# Mutating a minibinder against glutathione S-transferase U25

The target is the C-terminal domain of Arabidopsis thaliana glutathione S-transferase U25.

Target sequence: DPYQRAQAKFWGDFIDKKVYASARLIWGAKGEEHEAGKKEFIEILKTLESELGDKTYFGGETFGYVDIALIGFYSWFEAYEKFGSFSIEAECPKLIAWGKRCVERESVAKSLPDSEKIIKF

Starting binder: SEERERLLKQKEMLLIELQAMNGPHTRRAIMNAVFKLSGDGSIESVSLDDLKKIAREYAGYSDEEIEKFLNQ

A model of the two together, with the target as the first chain:
Amino acid sequence: DPYQRAQAKFWGDFIDKKVYASARLIWGAKGEEHEAGKKEFIEILKTLESELGDKTYFGGETFGYVDIALIGFYSWFEAYEKFGSFSIEAECPKLIAWGKRCVERESVAKSLPDSEKIIKF
Amino acid sequence: SEERERLLKQKEMLLIELQAMNGPHTRRAIMNAVFKLSGDGSIESVSLDDLKKIAREYAGYSDEEIEKFLNQ
Repeated sequence: DPYQRAQAKFWGDFIDKKVYASARLIWGAKGEEHEAGKKEFIEILKTLESELGDKTYFGGETFGYVDIALIGFYSWFEAYEKFGSFSIEAECPKLIAWGKRCVERESVAKSLPDSEKIIKF
Repeated sequence: SEERERLLKQKEMLLIELQAMNGPHTRRAIMNAVFKLSGDGSIESVSLDDLKKIAREYAGYSDEEIEKFLNQ
């Protein structure tokens, strides 16, 4: 479906540009830049949560490309929360539920690092 | 059916690995290449062989590294 392909490309590109850049400011910047990056990161996640809506995955009932693009960042959510002193679950509970659903898939569980093993330095 | 599920799992694993191990520019290039091969935008519509070619071309994986990863 050309529409679904276009949507997957758009949201994948959105994630690679926006999530990456704003998350970098959370752990790599200080002062006003850090605070602006954190605020932007939260708004970006809320935008993605709105796109997820009540769907099981971003691809609907099937695990798709947008899910793959975002699930790598999910492994780092705990670190972002620590560096930014905020709760992603408080801001975006549906994204946290989505991440938990994704890691129940064998493909995801085998491919992603355990969040407890993520280096906090 | 079992073969279909196994192939889909392998495709997902390889794509996740490619997205996890590469920076934003390479991730975008990989996804653009995948979308050109995917008729309906689904992971299943892209052959595992084509995903292996993308891994070699864009991320520099060897055949041995790919097989080791997919057989874990």

Every structure and outcome here is computed, with a prediction model's assessment of the interface standing in for an experiment.

## Round 1: p.Lys9Glu + p.Val34Gly + p.Phe35Asp

Q: Binder Lys9, in helix 1, touches target Ser107 and forms a salt bridge with Glu106. In binder helix 2, Val34 and Phe35 lie against target Tyr65, with Phe35 also reaching the target's Ala8 and Lys9. What happens when they become glutamate, glycine and aspartate, respectively?

A: The predicted loss is large, so the starting binder remains the template, the design that receives the next mutations. The binder shifts, and its Glu9 pairs with target Lys110 but sits near the like-charged Glu106. Binder Gly34 makes little contact, and Asp35 bridges to target Lys9. Stripping nonpolar cover from target Tyr65 probably hurts, though the three effects cannot be separated.

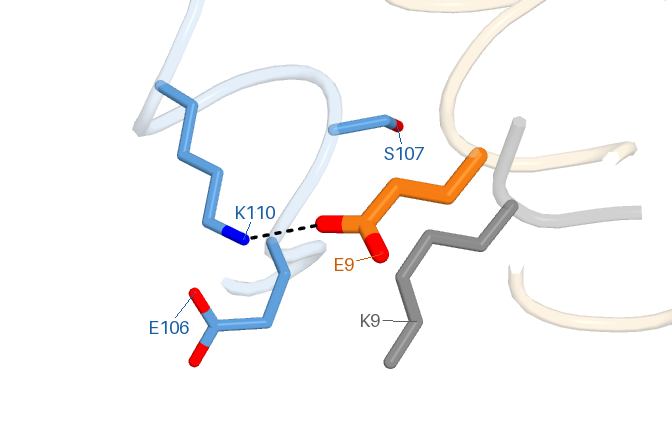
The p.Lys9Glu site, with the old side chain gray, the new one orange, and target Glu106, Ser107 and Lys110 blue. Throughout, dashed lines are the polar contacts of just the one model drawn; only those that persist from model to model count as bonds in the text.

## Round 2: p.Gly23Pro

Q: Binder Gly23 sits in a loop, without lasting target contact. What does a rigid proline do here?

A: The score is essentially unchanged, and the template stays. Pro23 only grazes target Ile119. Binder Ala20 gains contact with target Pro113 while binder Pro24 loses target Tyr20, and such exchanges may cancel.

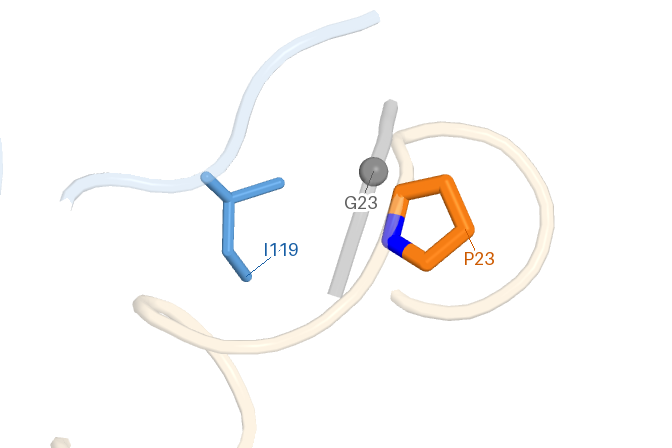
The p.Gly23Pro site with target Ile119.

## Round 3: p.Phe35Lys

Q: Binder Phe35 rests against target Ala8, Lys9 and Tyr65. How does lysine compare?

A: It is inferior by the score and is dropped. Of those target partners, it keeps only Tyr65. A charged tip probably suits neither the methyl group of target Ala8 nor the positive Lys9 beside it.

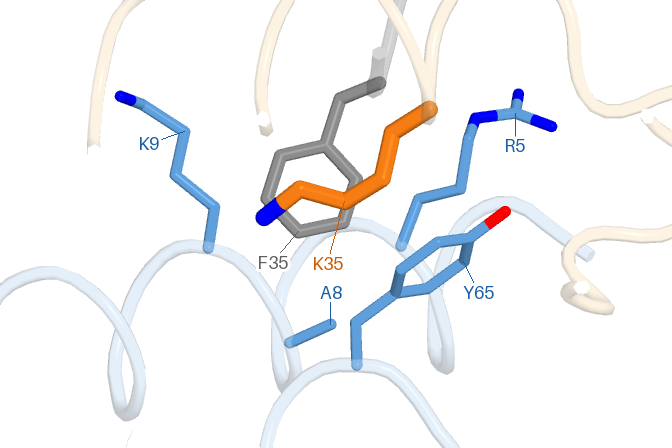
The p.Phe35Lys site with target Arg5, Ala8, Lys9 and Tyr65.

## Round 4: p.Gln72Asn

Q: The binder's last residue, Gln72, hydrogen-bonds with target Lys110. Does shortening it by one carbon matter?

A: The design scores level with the template, which keeps glutamine. Asn72 merely brushes target Lys110, suggesting that these terminal hydrogen bonds contribute little.

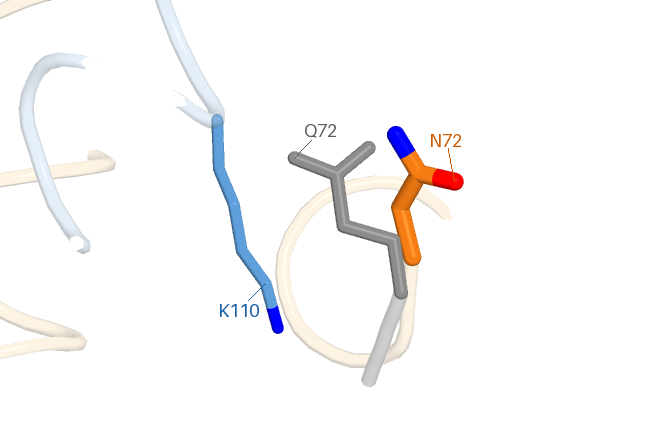
The p.Gln72Asn site with target Lys110.

## Round 5: p.Met13Glu

Q: Binder Met13, in helix 1, lies against target Ser107 and Lys110. What follows from placing glutamate beside that lysine?

A: The modelled interface deteriorates, so methionine stays. Glu13 does form a salt bridge with target Lys110, but binder Lys9 loses its packing against target Glu106 and Ser107, as does binder Glu12 against target Phe63. The new pair apparently fails to repay the disturbance along the helix.

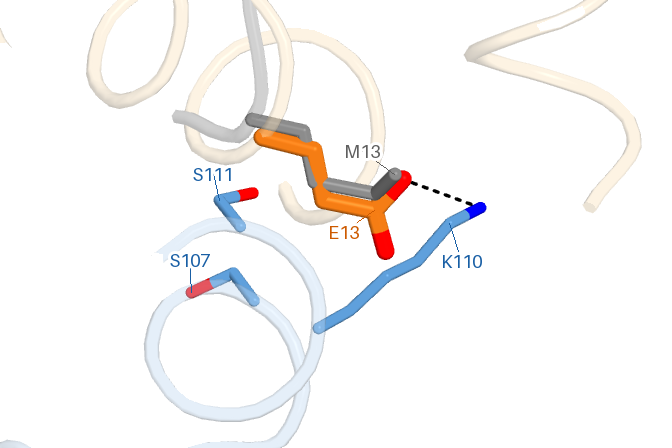
The p.Met13Glu site with target Ser107, Lys110 and Ser111.

## Round 6: p.Gly41Met

Q: Gly41, in the binder loop after helix 2, scarcely reaches target Arg5 and Tyr65. What does methionine change?

A: It brings a predicted gain, and this design becomes the template. Met41 settles against both target residues, while binder Ser38 gains packing and a hydrogen bond with target Tyr65. The flexible, nonpolar side chain likely fills space that glycine leaves empty.

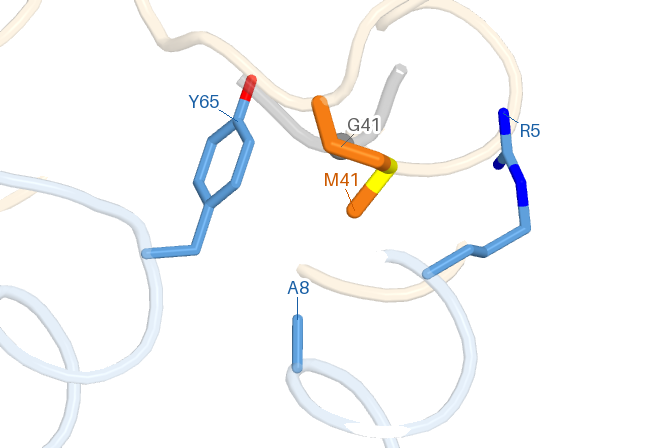
The p.Gly41Met site with target Arg5, Ala8 and Tyr65.

## Round 7: p.Leu15Tyr + p.Gly39Ile + p.Ile43Met

Q: Binder Leu15, in helix 1, touches target Ile68. In the binder loop, Gly39 has no stable partner, whereas Ile43 meets target Phe63, Gly64, Tyr65 and Ile68. How do tyrosine, isoleucine and methionine fare in their places?

A: Together they score below the template and are discarded. Binder Tyr15 reaches target Tyr65 and Ile68, and the Ile39 backbone bonds to target Arg5, but Met43 retains only target Tyr65. That thinner packing may contribute, although the added bulk at the other two sites could equally be responsible.

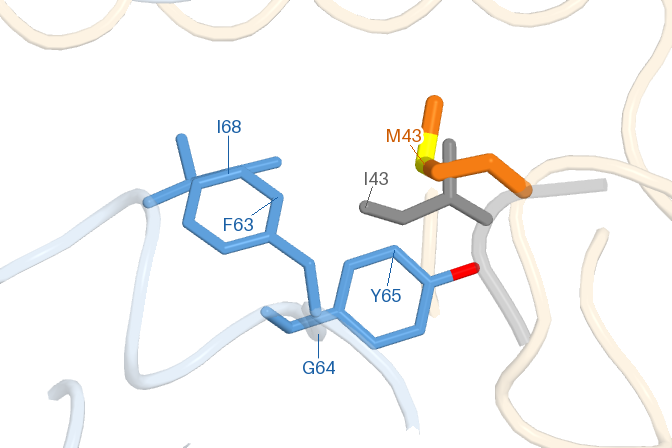
The p.Ile43Met site with target Phe63, Gly64, Tyr65 and Ile68.

## Round 8: p.Gln19Trp

Q: Binder Gln19, in helix 1, also touches target Ile68. What comes of a much larger tryptophan?

A: There is no clear difference, and the template stands. Trp19 adds target Ala69 to that contact, but binder Ile16, Pro24 and Arg27 lose target Ile71, Tyr20 and Phe73, respectively. The ring seems to trade one set of contacts for another.

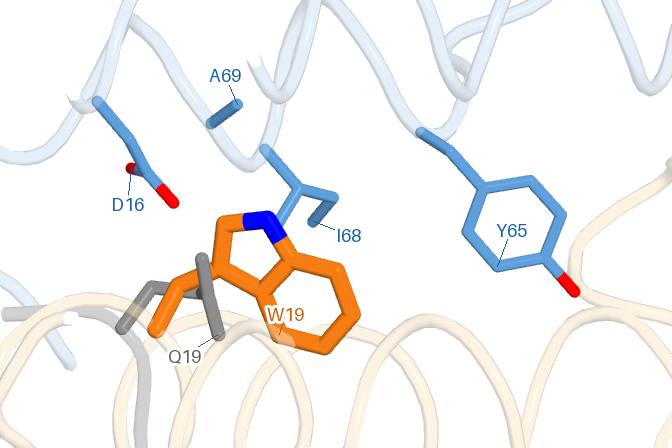
The p.Gln19Trp site with target Asp16, Tyr65, Ile68 and Ala69.

## Round 9: p.Arg28Ser

Q: Binder Arg28, in helix 2, forms a salt bridge with target Asp13 and touches Asp16. What if it shrinks to serine?

A: The score hardly moves, and the mutation is not adopted. Ser28 is almost out of reach of both aspartates, so the bridge appears dispensable.

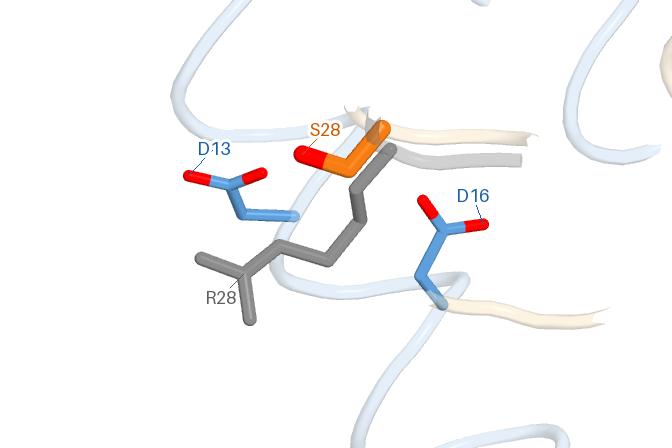
The p.Arg28Ser site with target Asp13 and Asp16.

## Round 10: p.Phe35Leu

Q: Binder Phe35 contacts target Ala8, Lys9 and Tyr65, and its backbone now bonds to target Arg5. How does leucine compare with the aromatic ring?

A: The two score about alike, and the template keeps phenylalanine. Leu35 preserves all those contacts, which suggests that nonpolar bulk matters more here than aromaticity.

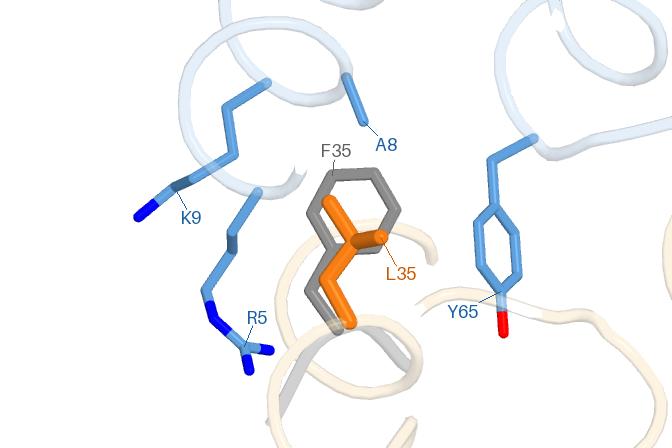
The p.Phe35Leu site with target Arg5, Ala8, Lys9 and Tyr65.

## Round 11: p.Met21His

Q: Binder Met21, in helix 1, makes no consistent contact with the target. Does histidine make a difference?

A: The modelled interface improves slightly, and His21 enters the template. It has no consistent partner in this model either. The one new feature puts binder Arg28 near the like-charged target Lys17, so the contacts do not explain the gain.

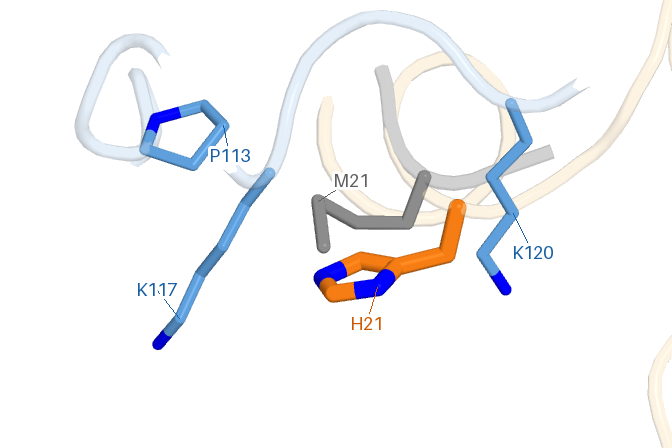
The p.Met21His site with target Pro113, Lys117 and Lys120.

## Round 12: p.Ser38Gln

Q: Binder loop residue Ser38 touches and hydrogen-bonds to target Tyr65, while its backbone bonds to target Arg5. What does the longer glutamine do?

A: The result is roughly a tie, leaving serine in place. Gln38 makes the same interactions, so the extra length seems to offer nothing.

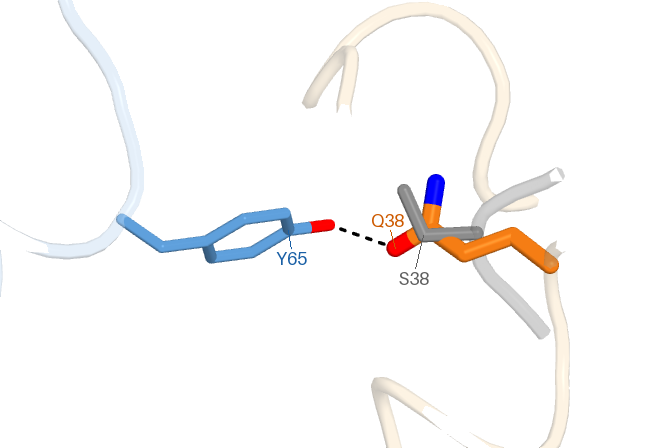
The p.Ser38Gln site with target Tyr65.

## Round 13: p.Phe35Asp + p.Gly39Phe + p.Met41Phe

Q: Binder Phe35 covers target Ala8, Lys9 and Tyr65, binder Gly39 skims target Arg5, and binder Met41 lies against target Arg5 and Tyr65. What happens with aspartate at 35 and phenylalanine at both loop positions?

A: The combination is a predicted loss and is set aside. Asp35 forms salt bridges with target Arg5 and Lys9, and Phe39 finds no stable partner. Phe41 spreads over target Arg5, Ala8, Lys9 and Tyr65. As in round 3, charge at 35 may cost valuable packing, though aspartate is not tested alone.

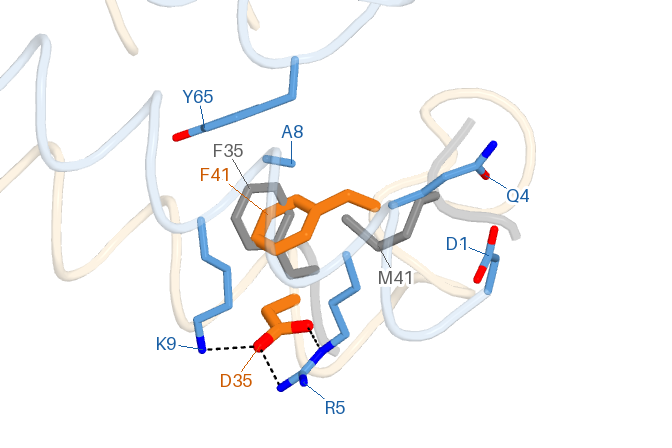
The p.Met41Phe + p.Phe35Asp sites with target Asp1, Gln4, Arg5, Ala8, Lys9 and Tyr65.

## Round 14: p.Lys9Ile + p.Glu17His + p.Ser42Thr

Q: Binder Lys9 touches target Ser107 and pairs with Glu106, close to the target's positive Lys110. Binder Glu17, also in helix 1, has no regular contact, and loop residue Ser42 bonds through its backbone to target Tyr65. What do isoleucine, histidine and threonine bring?

A: This design is superior by the score and becomes the template. Ile9 still rests against target Glu106 and Ser107, His17 grazes target Ser111, and Thr42 keeps the backbone bond. Removing repulsion from target Lys110 may outweigh the lost salt bridge, but no single mutation can take the credit.

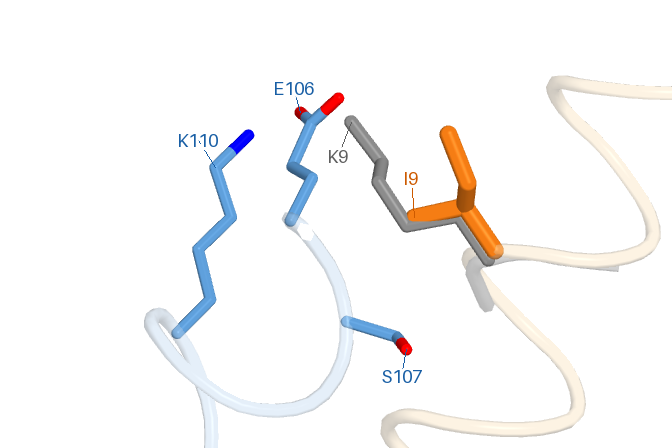
The p.Lys9Ile site with target Glu106, Ser107 and Lys110.

## Round 15: p.Phe35Leu

Q: Binder Phe35 still engages target Arg5, Ala8, Lys9 and Tyr65. How does leucine fare on the updated template?

A: Again it scores about the same and is not carried forward. Leu35 holds the same partners. Binder Arg28 loses its bridge to target Asp13, another sign that this pair matters little.

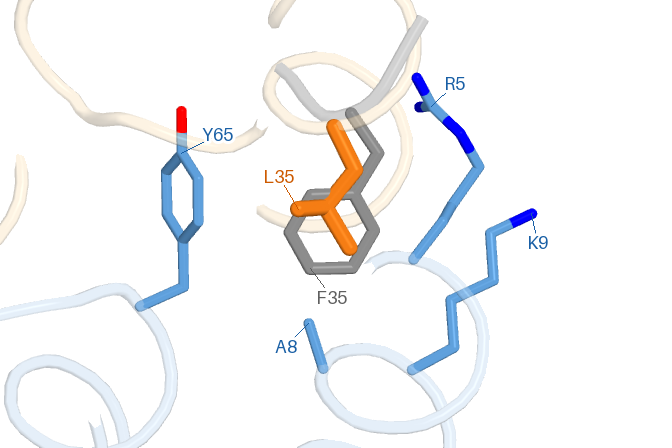
The p.Phe35Leu site with target Arg5, Ala8, Lys9 and Tyr65.

## Round 16: p.Phe35Leu + p.Met41Gly + p.Ile43Val

Q: Binder Phe35, Met41 and Ile43 surround target Tyr65. Met41 also touches target Gln4 and Arg5, and Ile43 reaches target Phe63, Gly64 and Ile68. What if all three shrink, to leucine, glycine and valine?

A: No clear change is predicted, and the template stays. Leu35 keeps its packing, Gly41 makes only faint contact, and Val43 retains just target Tyr65. New contacts from binder Asp40 to target Asp1 and from binder Gln72 to target Lys110 may compensate. The benefit of Met41 thus seems to depend on context, and lost packing at 43 is a doubtful sole explanation for round 7.

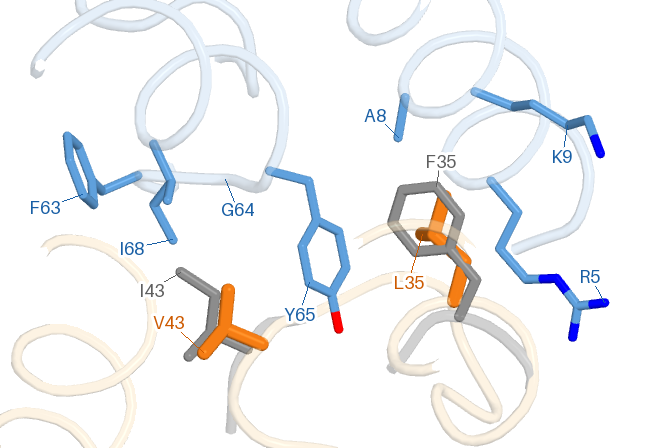
The p.Phe35Leu + p.Ile43Val sites with target Arg5, Ala8, Lys9, Phe63, Gly64, Tyr65 and Ile68.

## What the predictions favor

The best design comes from round 14 and scores far above the start. It carries p.Lys9Ile + p.Glu17His + p.Met21His + p.Gly41Met + p.Ser42Thr, and its interface is predicted with confidence.

Final binder: SEERERLLIQKEMLLIHLQAHNGPHTRRAIMNAVFKLSGDMTIESVSLDDLKKIAREYAGYSDEEIEKFLNQ

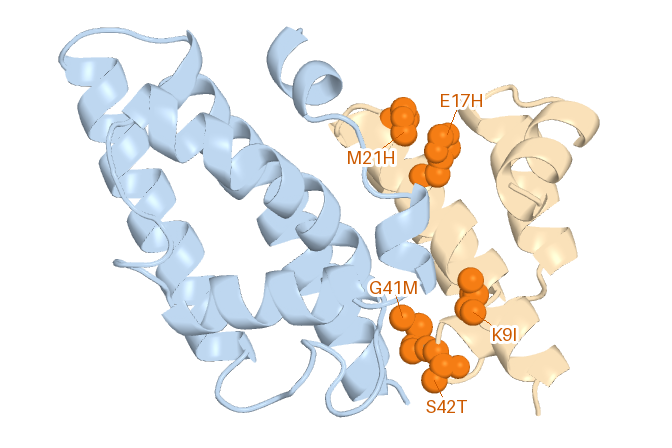
The final complex, with the target pale blue, the binder pale orange and the side chains that differ from the start as orange spheres.

The predictions favor nonpolar cover around target Tyr65, supplied by binder Met31, Val34, Phe35, Met41 and Ile43. Position 35 accepts phenylalanine or leucine. Methionine at 41 gives the clearest gain from a single mutation, though one combination does without it.

Along binder helix 1, the favored design has uncharged side chains at 9 and 13, facing target Glu106, Ser107 and Lys110, while binder Leu15 and Ile16 cover target Ile68. Binder His21 is slightly preferred and touches target Lys117 in the final model. Binder Glu12 and Arg27 bridge to target Arg105 and Asp16, respectively, but neither is tested by mutation.

The predictions argue against lysine at binder position 35, probably aspartate there too, and glutamate at 13. Extra size at 19 or 38 brings no clear benefit. On this surface, preserving nonpolar packing appears to count for more than adding a salt bridge.